# Edits to a minibinder against an RsaL-like HTH domain-containing protein

The target was an RsaL-like HTH domain-containing protein from Zoogloeaceae, or possibly one domain of it.

Target sequence: MPDLKNLSLRFTGSESVRARRKELGLNQNAFWRRVAVTQSAGSRYESERDIPEPIQLLLQLAYGSDEDARELLAALRASSPE

Starting binder sequence: MTLKERLVIMARNLADDLEASGGDPEMVDYLRQAAINVEKAKNKEDIIDALSNAVQFFRNMGTEEGQRLKKKFEAALAEAKQ

Predicted complex (target, then binder):
Amino acid sequence: MPDLKNLSLRFTGSESVRARRKELGLNQNAFWRRVAVTQSAGSRYESERDIPEPIQLLLQLAYGSDEDARELLAALRASSPE
Amino acid sequence: MTLKERLVIMARNLADDLEASGGDPEMVDYLRQAAINVEKAKNKEDIIDALSNAVQFFRNMGTEEGQRLKKKFEAALAEAKQ
């Protein structure tokens, strides 16, 4: 398993994901389907439900900076050269 | 009563009525989430966002009750945009 505690995840709570969705001008269905989450589940993550770590990783890949996404991908693969 | 307060009550009542009739639990859950989303709204734009997401959710339901609920949220959305 990759060591995720060394990564700076951007989308760990309801306020951060809601803010990013609104910044992008997306409705909930469009935003959450990109990370394979139903609209119903996504609406709950935007209000009060804790976001599971796997979903936080997907959010980082889909909506984080290019640099953040590359770091995460490298960590997840664990076999990244150099 | 403000528009926000009326909409929260409407969504809660719709959820309670649907649950009492043995309706689809996913729809009941979303109605309650819609009430939370409206209650947490900070401005008119947030209310419109919550109502628009509810319209899209119920539009995707293939049942007569889903379509009835879609129309209720469409009417609320139109009122909010005035």

All structures and binding changes described here were computed predictions, not laboratory measurements.

## D46E

Binder D46, on helix 3, formed salt bridges with target R18 and K22. The edit to glutamate kept the negative charge and lengthened the side chain by one carbon.

Put simply, D46E was predicted to make the binder stick far less tightly, so the starting sequence remained the working design. The variant could not be placed reliably on the target, leaving its contacts unknown. Charge alone was apparently not enough, and the reach of the carboxylate may also have mattered.

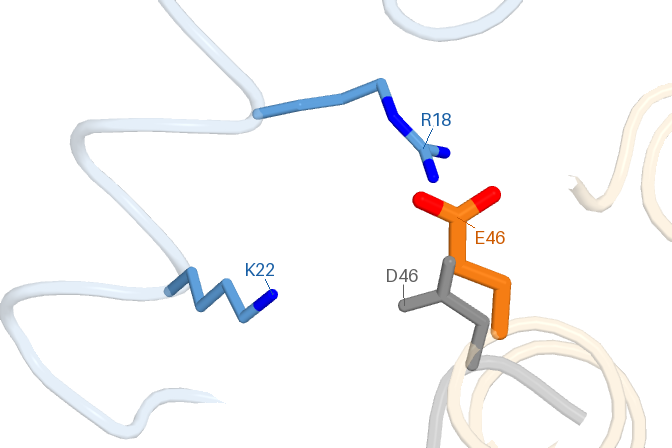
Close-up of D46E, with the old side chain in gray, the new one in orange, and target R18 and K22 in blue. In every panel, a dashed line is a polar contact in that particular model; the discussion ignores those that don't recur across predictions.

## Q56S

Binder Q56, on helix 3, rested against target N29. It was replaced by serine, which is also polar but much shorter.

I'd call Q56S neutral for predicted binding, and the working design was unchanged. The serine only grazed target N29 and Q39. Giving up the glutamine's packing cost nothing evident, which suggested that this contact had contributed little.

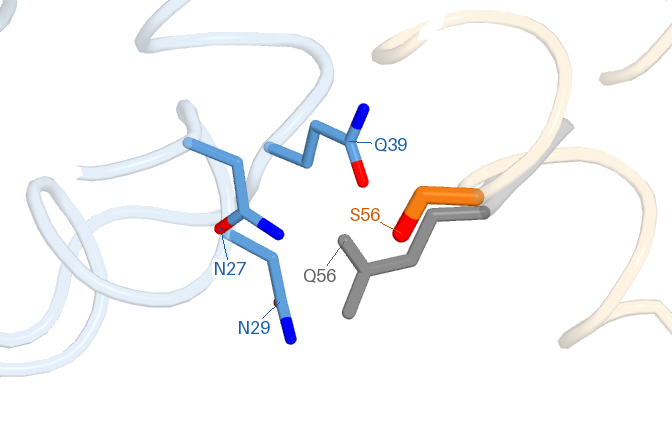
Close-up of Q56S with target N27, N29 and Q39.

## D46V

This variant replaced binder D46, the salt-bridge partner of target R18 and K22, with the branched, nonpolar valine.

The predicted effect of D46V on binding was strongly detrimental, and the aspartate stayed. No trustworthy binding arrangement emerged. Valine cannot pair with a positive charge, and since glutamate had also fared badly, the site probably needed both an acidic group and aspartate's short reach.

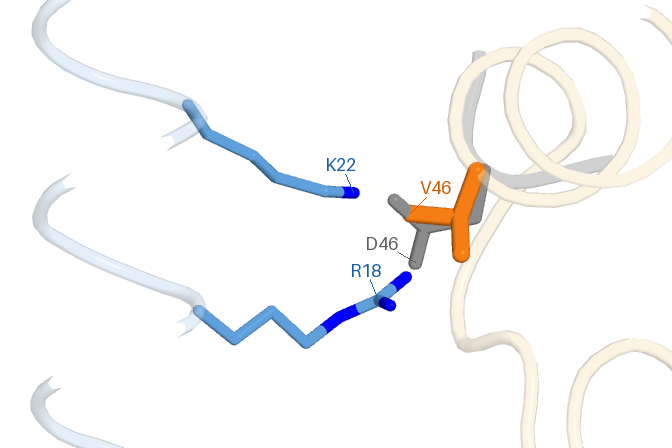
Close-up of D46V, laid onto the earlier design's pose, with target R18 and K22.

## Y30N

Binder Y30, on helix 2, hydrogen-bonded to target Q39 and lay against target S40. Asparagine kept a capacity for hydrogen bonding but had no ring.

Introducing Y30N sharply lowered predicted binding, and the edit was dropped. The modelled complex was too uncertain to show new contacts. A likely explanation was that tyrosine supplied both a broad packing surface and a hydroxyl far from the backbone, and asparagine could reproduce neither.

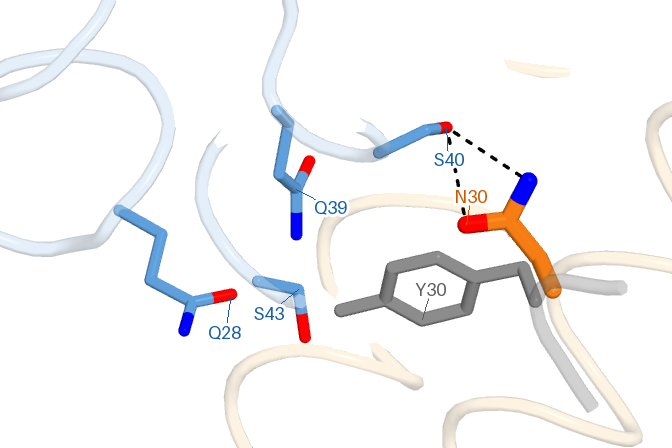
Close-up of Y30N with target Q28, Q39, S40 and S43.

## F57L

Binder F57, on helix 3, leaned against target Q39. The edit to leucine exchanged an aromatic ring for a smaller hydrophobic side chain.

With F57L in place, the binder was predicted to bind much more loosely, so phenylalanine was retained. The variant's position on the target was unresolved. A flat ring may have covered the target glutamine in a way that a branched side chain could not.

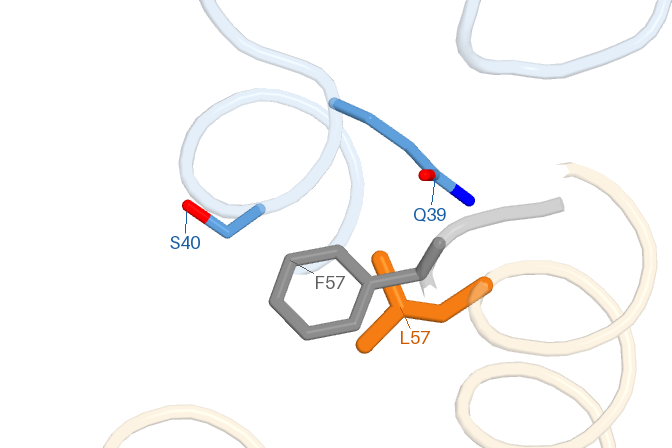
Close-up of F57L with target Q39 and S40.

## K40Y

Binder K40, on helix 2, donated a hydrogen bond to the backbone of target S47. This variant put tyrosine there.

Put simply, K40Y made the predicted grip on the target far weaker, and it was not kept. There was no dependable structure from which to read contacts. Lysine's flexible chain can steer its amino group toward a backbone carbonyl, and the stiffer, bulkier tyrosine perhaps could not follow that path.

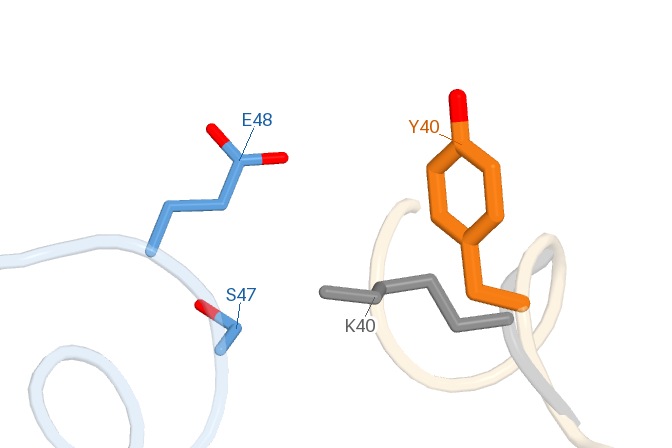
Close-up of K40Y, laid onto the earlier design's pose, with target S47 and E48.

## Q56D

Binder Q56, which lay against target N29, was changed to the shorter, negatively charged aspartate.

I'd call Q56D a winner for predicted binding, and it became part of the working design. The aspartate made a hydrogen bond to target N27 in place of the old packing contact. That bond may have helped. Given the neutral result with serine, a polar side chain of intermediate size may also simply have fitted better beside the two target asparagines.

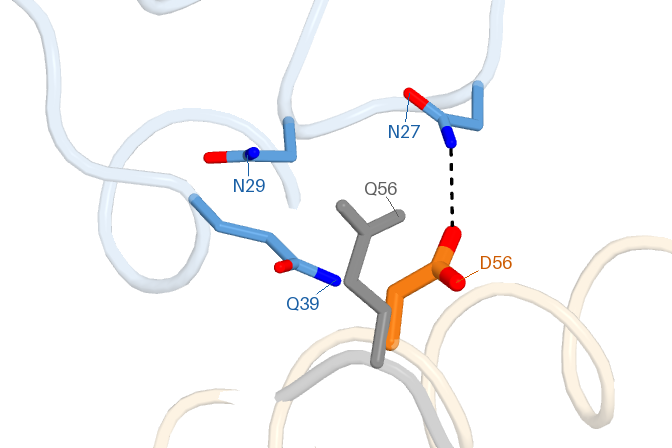
Close-up of Q56D with target N27, N29 and Q39.

## I9V

Binder I9, on helix 1, had no consistent contact with the target. In the working design, which now carried Q56D, it was trimmed to valine.

The effect of I9V on predicted binding was neutral, and isoleucine stayed. Valine made no lasting target contact either. Elsewhere, a close approach between two negative residues, binder D49 and target E46, disappeared without evident benefit. A conservative edit away from the interface probably had little influence on it.

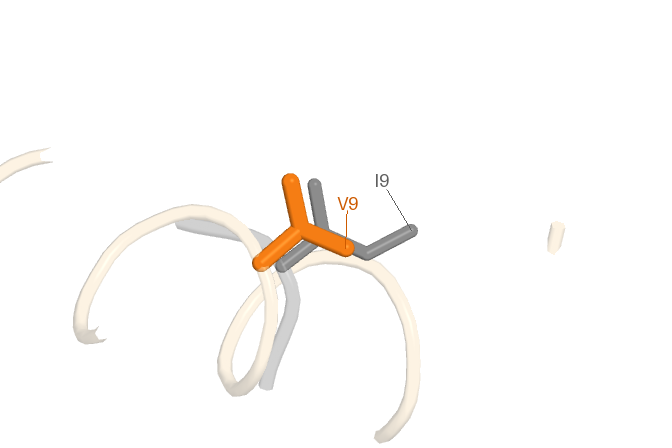
Close-up of I9V, with no target residue near enough to be drawn.

## N53V

Binder N53, on helix 3, sat against target Q28 and hydrogen-bonded to its backbone, while its own backbone bonded to target Q39. The edit substituted valine.

Introducing N53V greatly reduced predicted binding, so it was set aside. The variant had no well-defined placement on the target. Valine lacks an amide for side-chain hydrogen bonding, and its branching close to the main chain might also have disturbed the backbone contact.

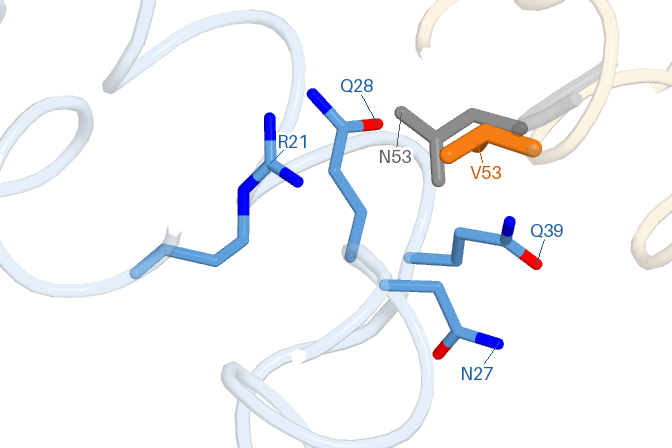
Close-up of N53V with target R21, N27, Q28 and Q39.

## D56F

Binder D56 hydrogen-bonded to target N27 in the working design. Here it became a large, nonpolar phenylalanine.

Once it carried D56F, the binder was expected to hold the target far more loosely, and aspartate was kept. The ring lay against target N29, and the bond to target N27 was gone. Binder D49 also no longer sat close to the like-charged target E46. A bulky hydrophobic group was probably a poor match for this polar patch, even though it made contact.

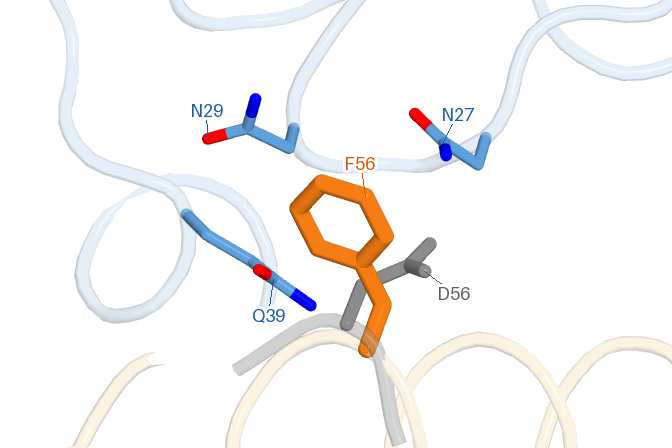
Close-up of D56F with target N27, N29 and Q39.

## D56T

Binder D56, with its hydrogen bond to target N27, was next replaced by threonine, which is similar in size and polar but uncharged.

Put simply, D56T left the binder predicted to stick about as well as before, and the working design kept D56. Threonine nestled against target N29 without the bond to target N27. Neither that bond nor the charge therefore seemed essential. Modest size combined with polarity best accounted for the series at this position.

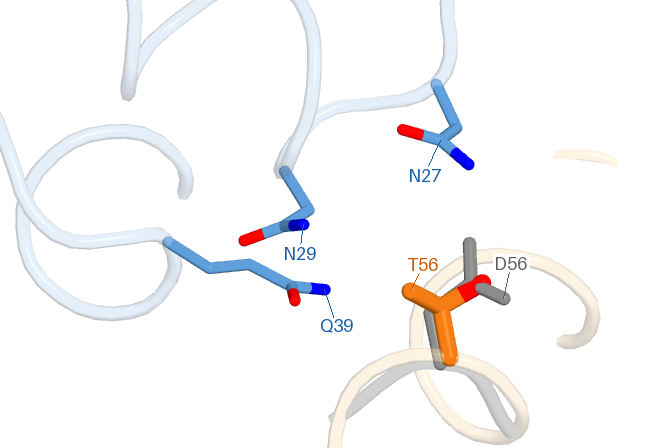
Close-up of D56T with target N27, N29 and Q39.

## I36L

Binder I36, on helix 2, only brushed target S47. The edit to leucine kept the same atoms but moved the side chain's branch point.

I'd call I36L a loser for predicted binding, and it was not carried forward. Leucine made similarly faint contact with target S47, so the contacts did not explain the decline. The new shape might have altered packing within the binder.

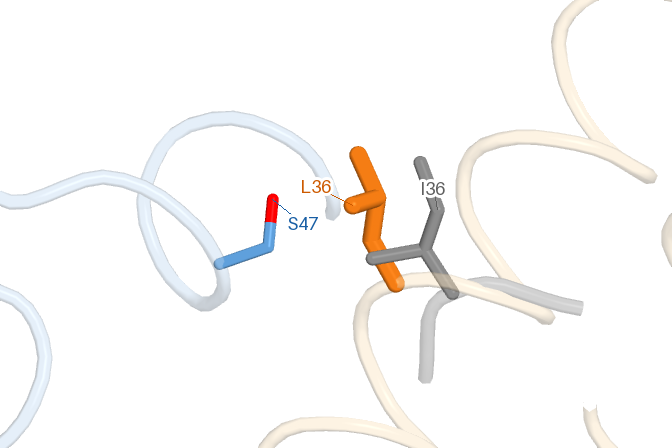
Close-up of I36L with target S47.

## N60D

Binder N60, on helix 3, made marginal contact with target N29. Aspartate preserved its shape while adding a negative charge.

The computed effect of N60D on binding was detrimental, so asparagine remained. The light touch on target N29 persisted and offered no explanation. One possibility was repulsion from binder D56, about one helical turn away.

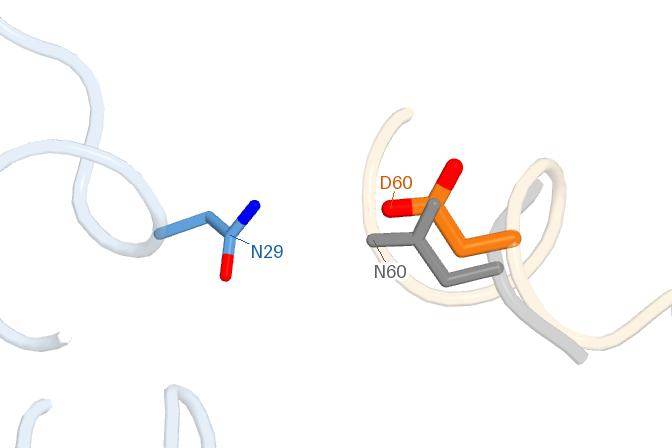
Close-up of N60D with target N29.

## Q33S

Binder Q33, on helix 2, lay across target S43 and R44 and hydrogen-bonded to target S47. The edit shortened it to serine.

Introducing Q33S raised predicted binding by a large margin, and it joined Q56D in the working design. Serine still lay against target S43 and R44 but now hydrogen-bonded to S43. Nearby, binder E26 gained a hydrogen bond and packing with target S40, and binder Y30 gained packing with target S43.

Binder D46 and D49 both lost the salt bridges to target R18 that they had made in the previous working design, and D49 lost its close approach to the negative target E46. The smaller side chain probably let helix 2 settle more snugly against the target helix, which may have outweighed the lost bridges.

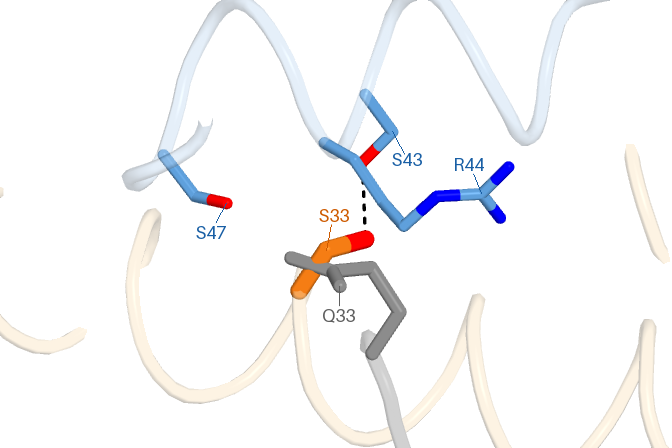
Close-up of Q33S with target S43, R44 and S47.

## D49R

Binder D49, on helix 3, formed a salt bridge with target R21. Arginine reversed its charge and added length.

With D49R installed, the binder was predicted to bind far more weakly, and the working design stood. No reliable complex was obtained. The likely cause was the loss of the salt bridge, perhaps compounded by placing a positive group opposite the target arginine.

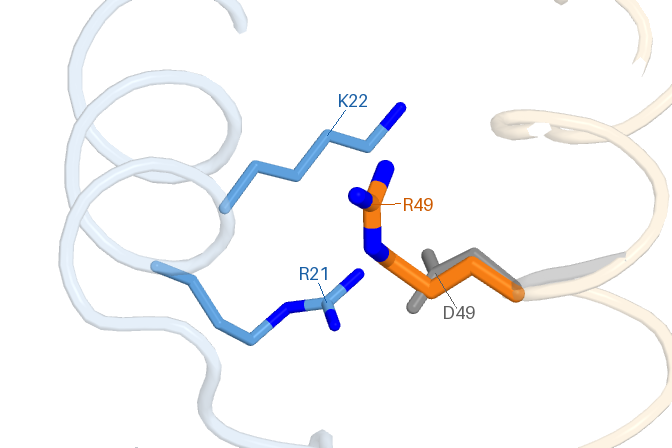
Close-up of D49R, laid onto the earlier design's pose, with target R21 and K22.

## D49P

The same binder aspartate, paired with target R21, was changed to proline, whose side chain closes onto the backbone.

Put simply, D49P was predicted to make the binder stick much less tightly, and it was discarded. Its contacts could not be assigned with confidence. Like arginine, proline removed the carboxylate needed for the salt bridge. It also lacks a backbone amide hydrogen and may have distorted helix 3.

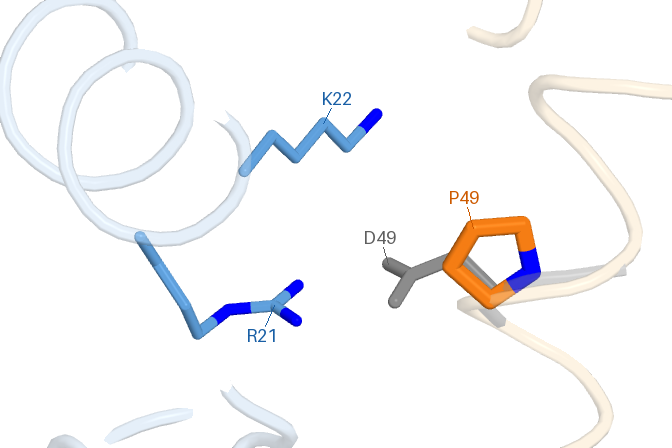
Close-up of D49P, laid onto the earlier design's pose, with target R21 and K22.

## Y30G

By this stage, binder Y30 hydrogen-bonded to target Q28 and Q39 and pressed against target Q39, S40 and S43. Glycine removed its side chain.

I'd call Y30G a heavy loser for predicted binding, and tyrosine stayed. The variant found no convincing position on the target. As with asparagine, losing the ring and its hydroxyl was the probable cause, and glycine's flexibility could also have destabilized helix 2.

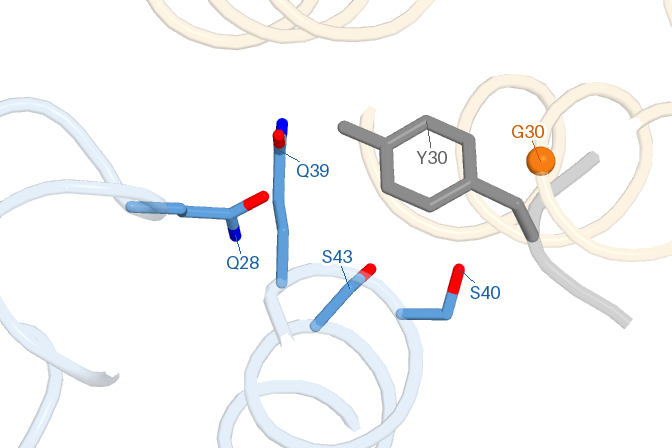
Close-up of Y30G with target Q28, Q39, S40 and S43.

## F57Y

Binder F57 now rested on both target Q39 and S40. The edit to tyrosine added a hydroxyl at the tip of the ring.

The effect of F57Y on modelled binding was unfavorable, and it was not adopted. Tyrosine kept only the packing with target Q39. Binder N37 gained a hydrogen bond to the backbone of target S47, and binder K40 gained one to target S14.

However, the hydrogen bonds from binder E26 to target S40 and from binder Y30 to target Q28 vanished, as did the salt bridge between binder D29 and target R44. Accommodating the hydroxyl may have shifted the binder, trading away more useful contacts than it gained.

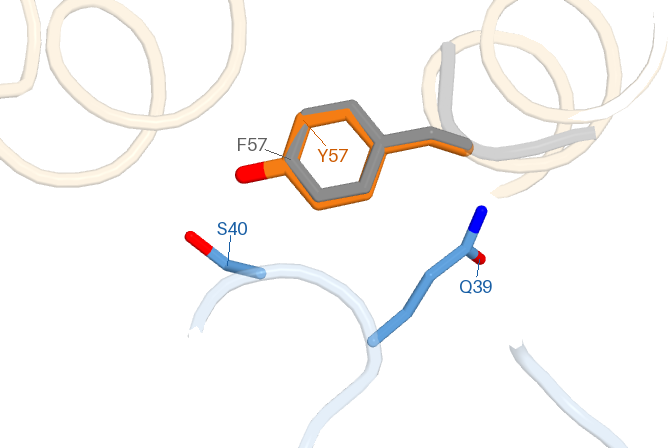
Close-up of F57Y with target Q39 and S40.

## N37H

Binder N37, on helix 2, hydrogen-bonded to both the backbone and side chain of target S43 and lay against target S47. It was replaced by histidine.

Introducing N37H left predicted binding essentially intact, and the working design kept asparagine. Histidine preserved those contacts and added packing against target E46. Binder D46 regained its salt bridge to target R18, while packing was lost between binder S33 and target S43 and between binder I36 and target S47. The ring nitrogens apparently stood in for the amide, and the other changes may have cancelled out.

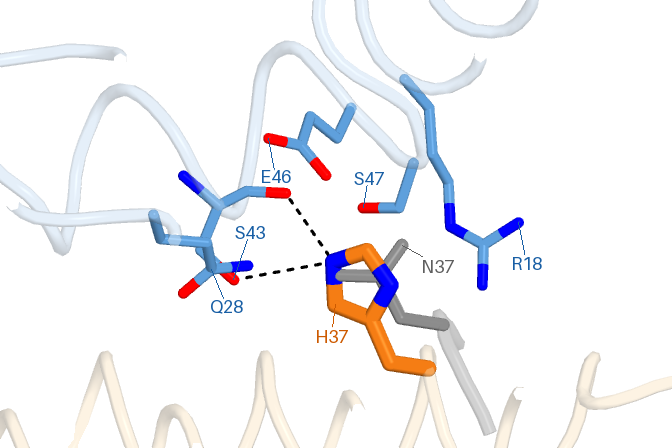
Close-up of N37H with target R18, Q28, S43, E46 and S47.

## The final design

The best design overall was Q33S+Q56D. It was predicted to bind far better than the starting binder, and its interface was modelled with confidence.

Final binder sequence: MTLKERLVIMARNLADDLEASGGDPEMVDYLRSAAINVEKAKNKEDIIDALSNAVDFFRNMGTEEGQRLKKKFEAALAEAKQ

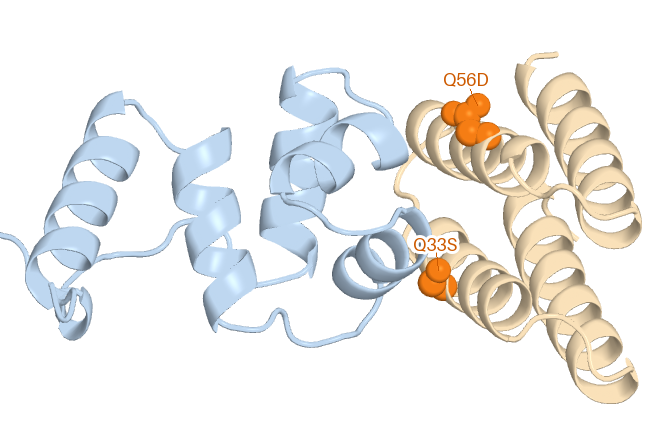
The whole final complex, with the target in pale blue, the binder in pale orange and the side chains changed by Q33S+Q56D as orange spheres.

## What this target wanted from a binder

The predictions favored a largely polar interface on binder helices 2 and 3, with two aromatic residues against target Q39 and S40. Binder position 30 did best with tyrosine, which both packed and hydrogen-bonded, and position 57 with phenylalanine.

Along helix 2, the predictions favored a small serine at 33 facing target S43 and R44, asparagine or histidine at 37 to bond with target S43, and lysine at 40 to reach the backbone of target S47. Binder E26 and D29 contacted target S40 and R44, respectively, but were never edited.

Along helix 3, they favored aspartates at 46 and 49, opposite target K22 and R21, and asparagine at 53 against target Q28. Binder position 56 did best with a modestly sized polar residue, aspartate or threonine.

The predictions argued most strongly against removing either aromatic ring, replacing binder D46, D49 or N53, and placing an aromatic residue at binder position 40 or 56. Chemical similarity was no guarantee of safety, since D46E, I36L, F57Y and N60D all lowered predicted binding.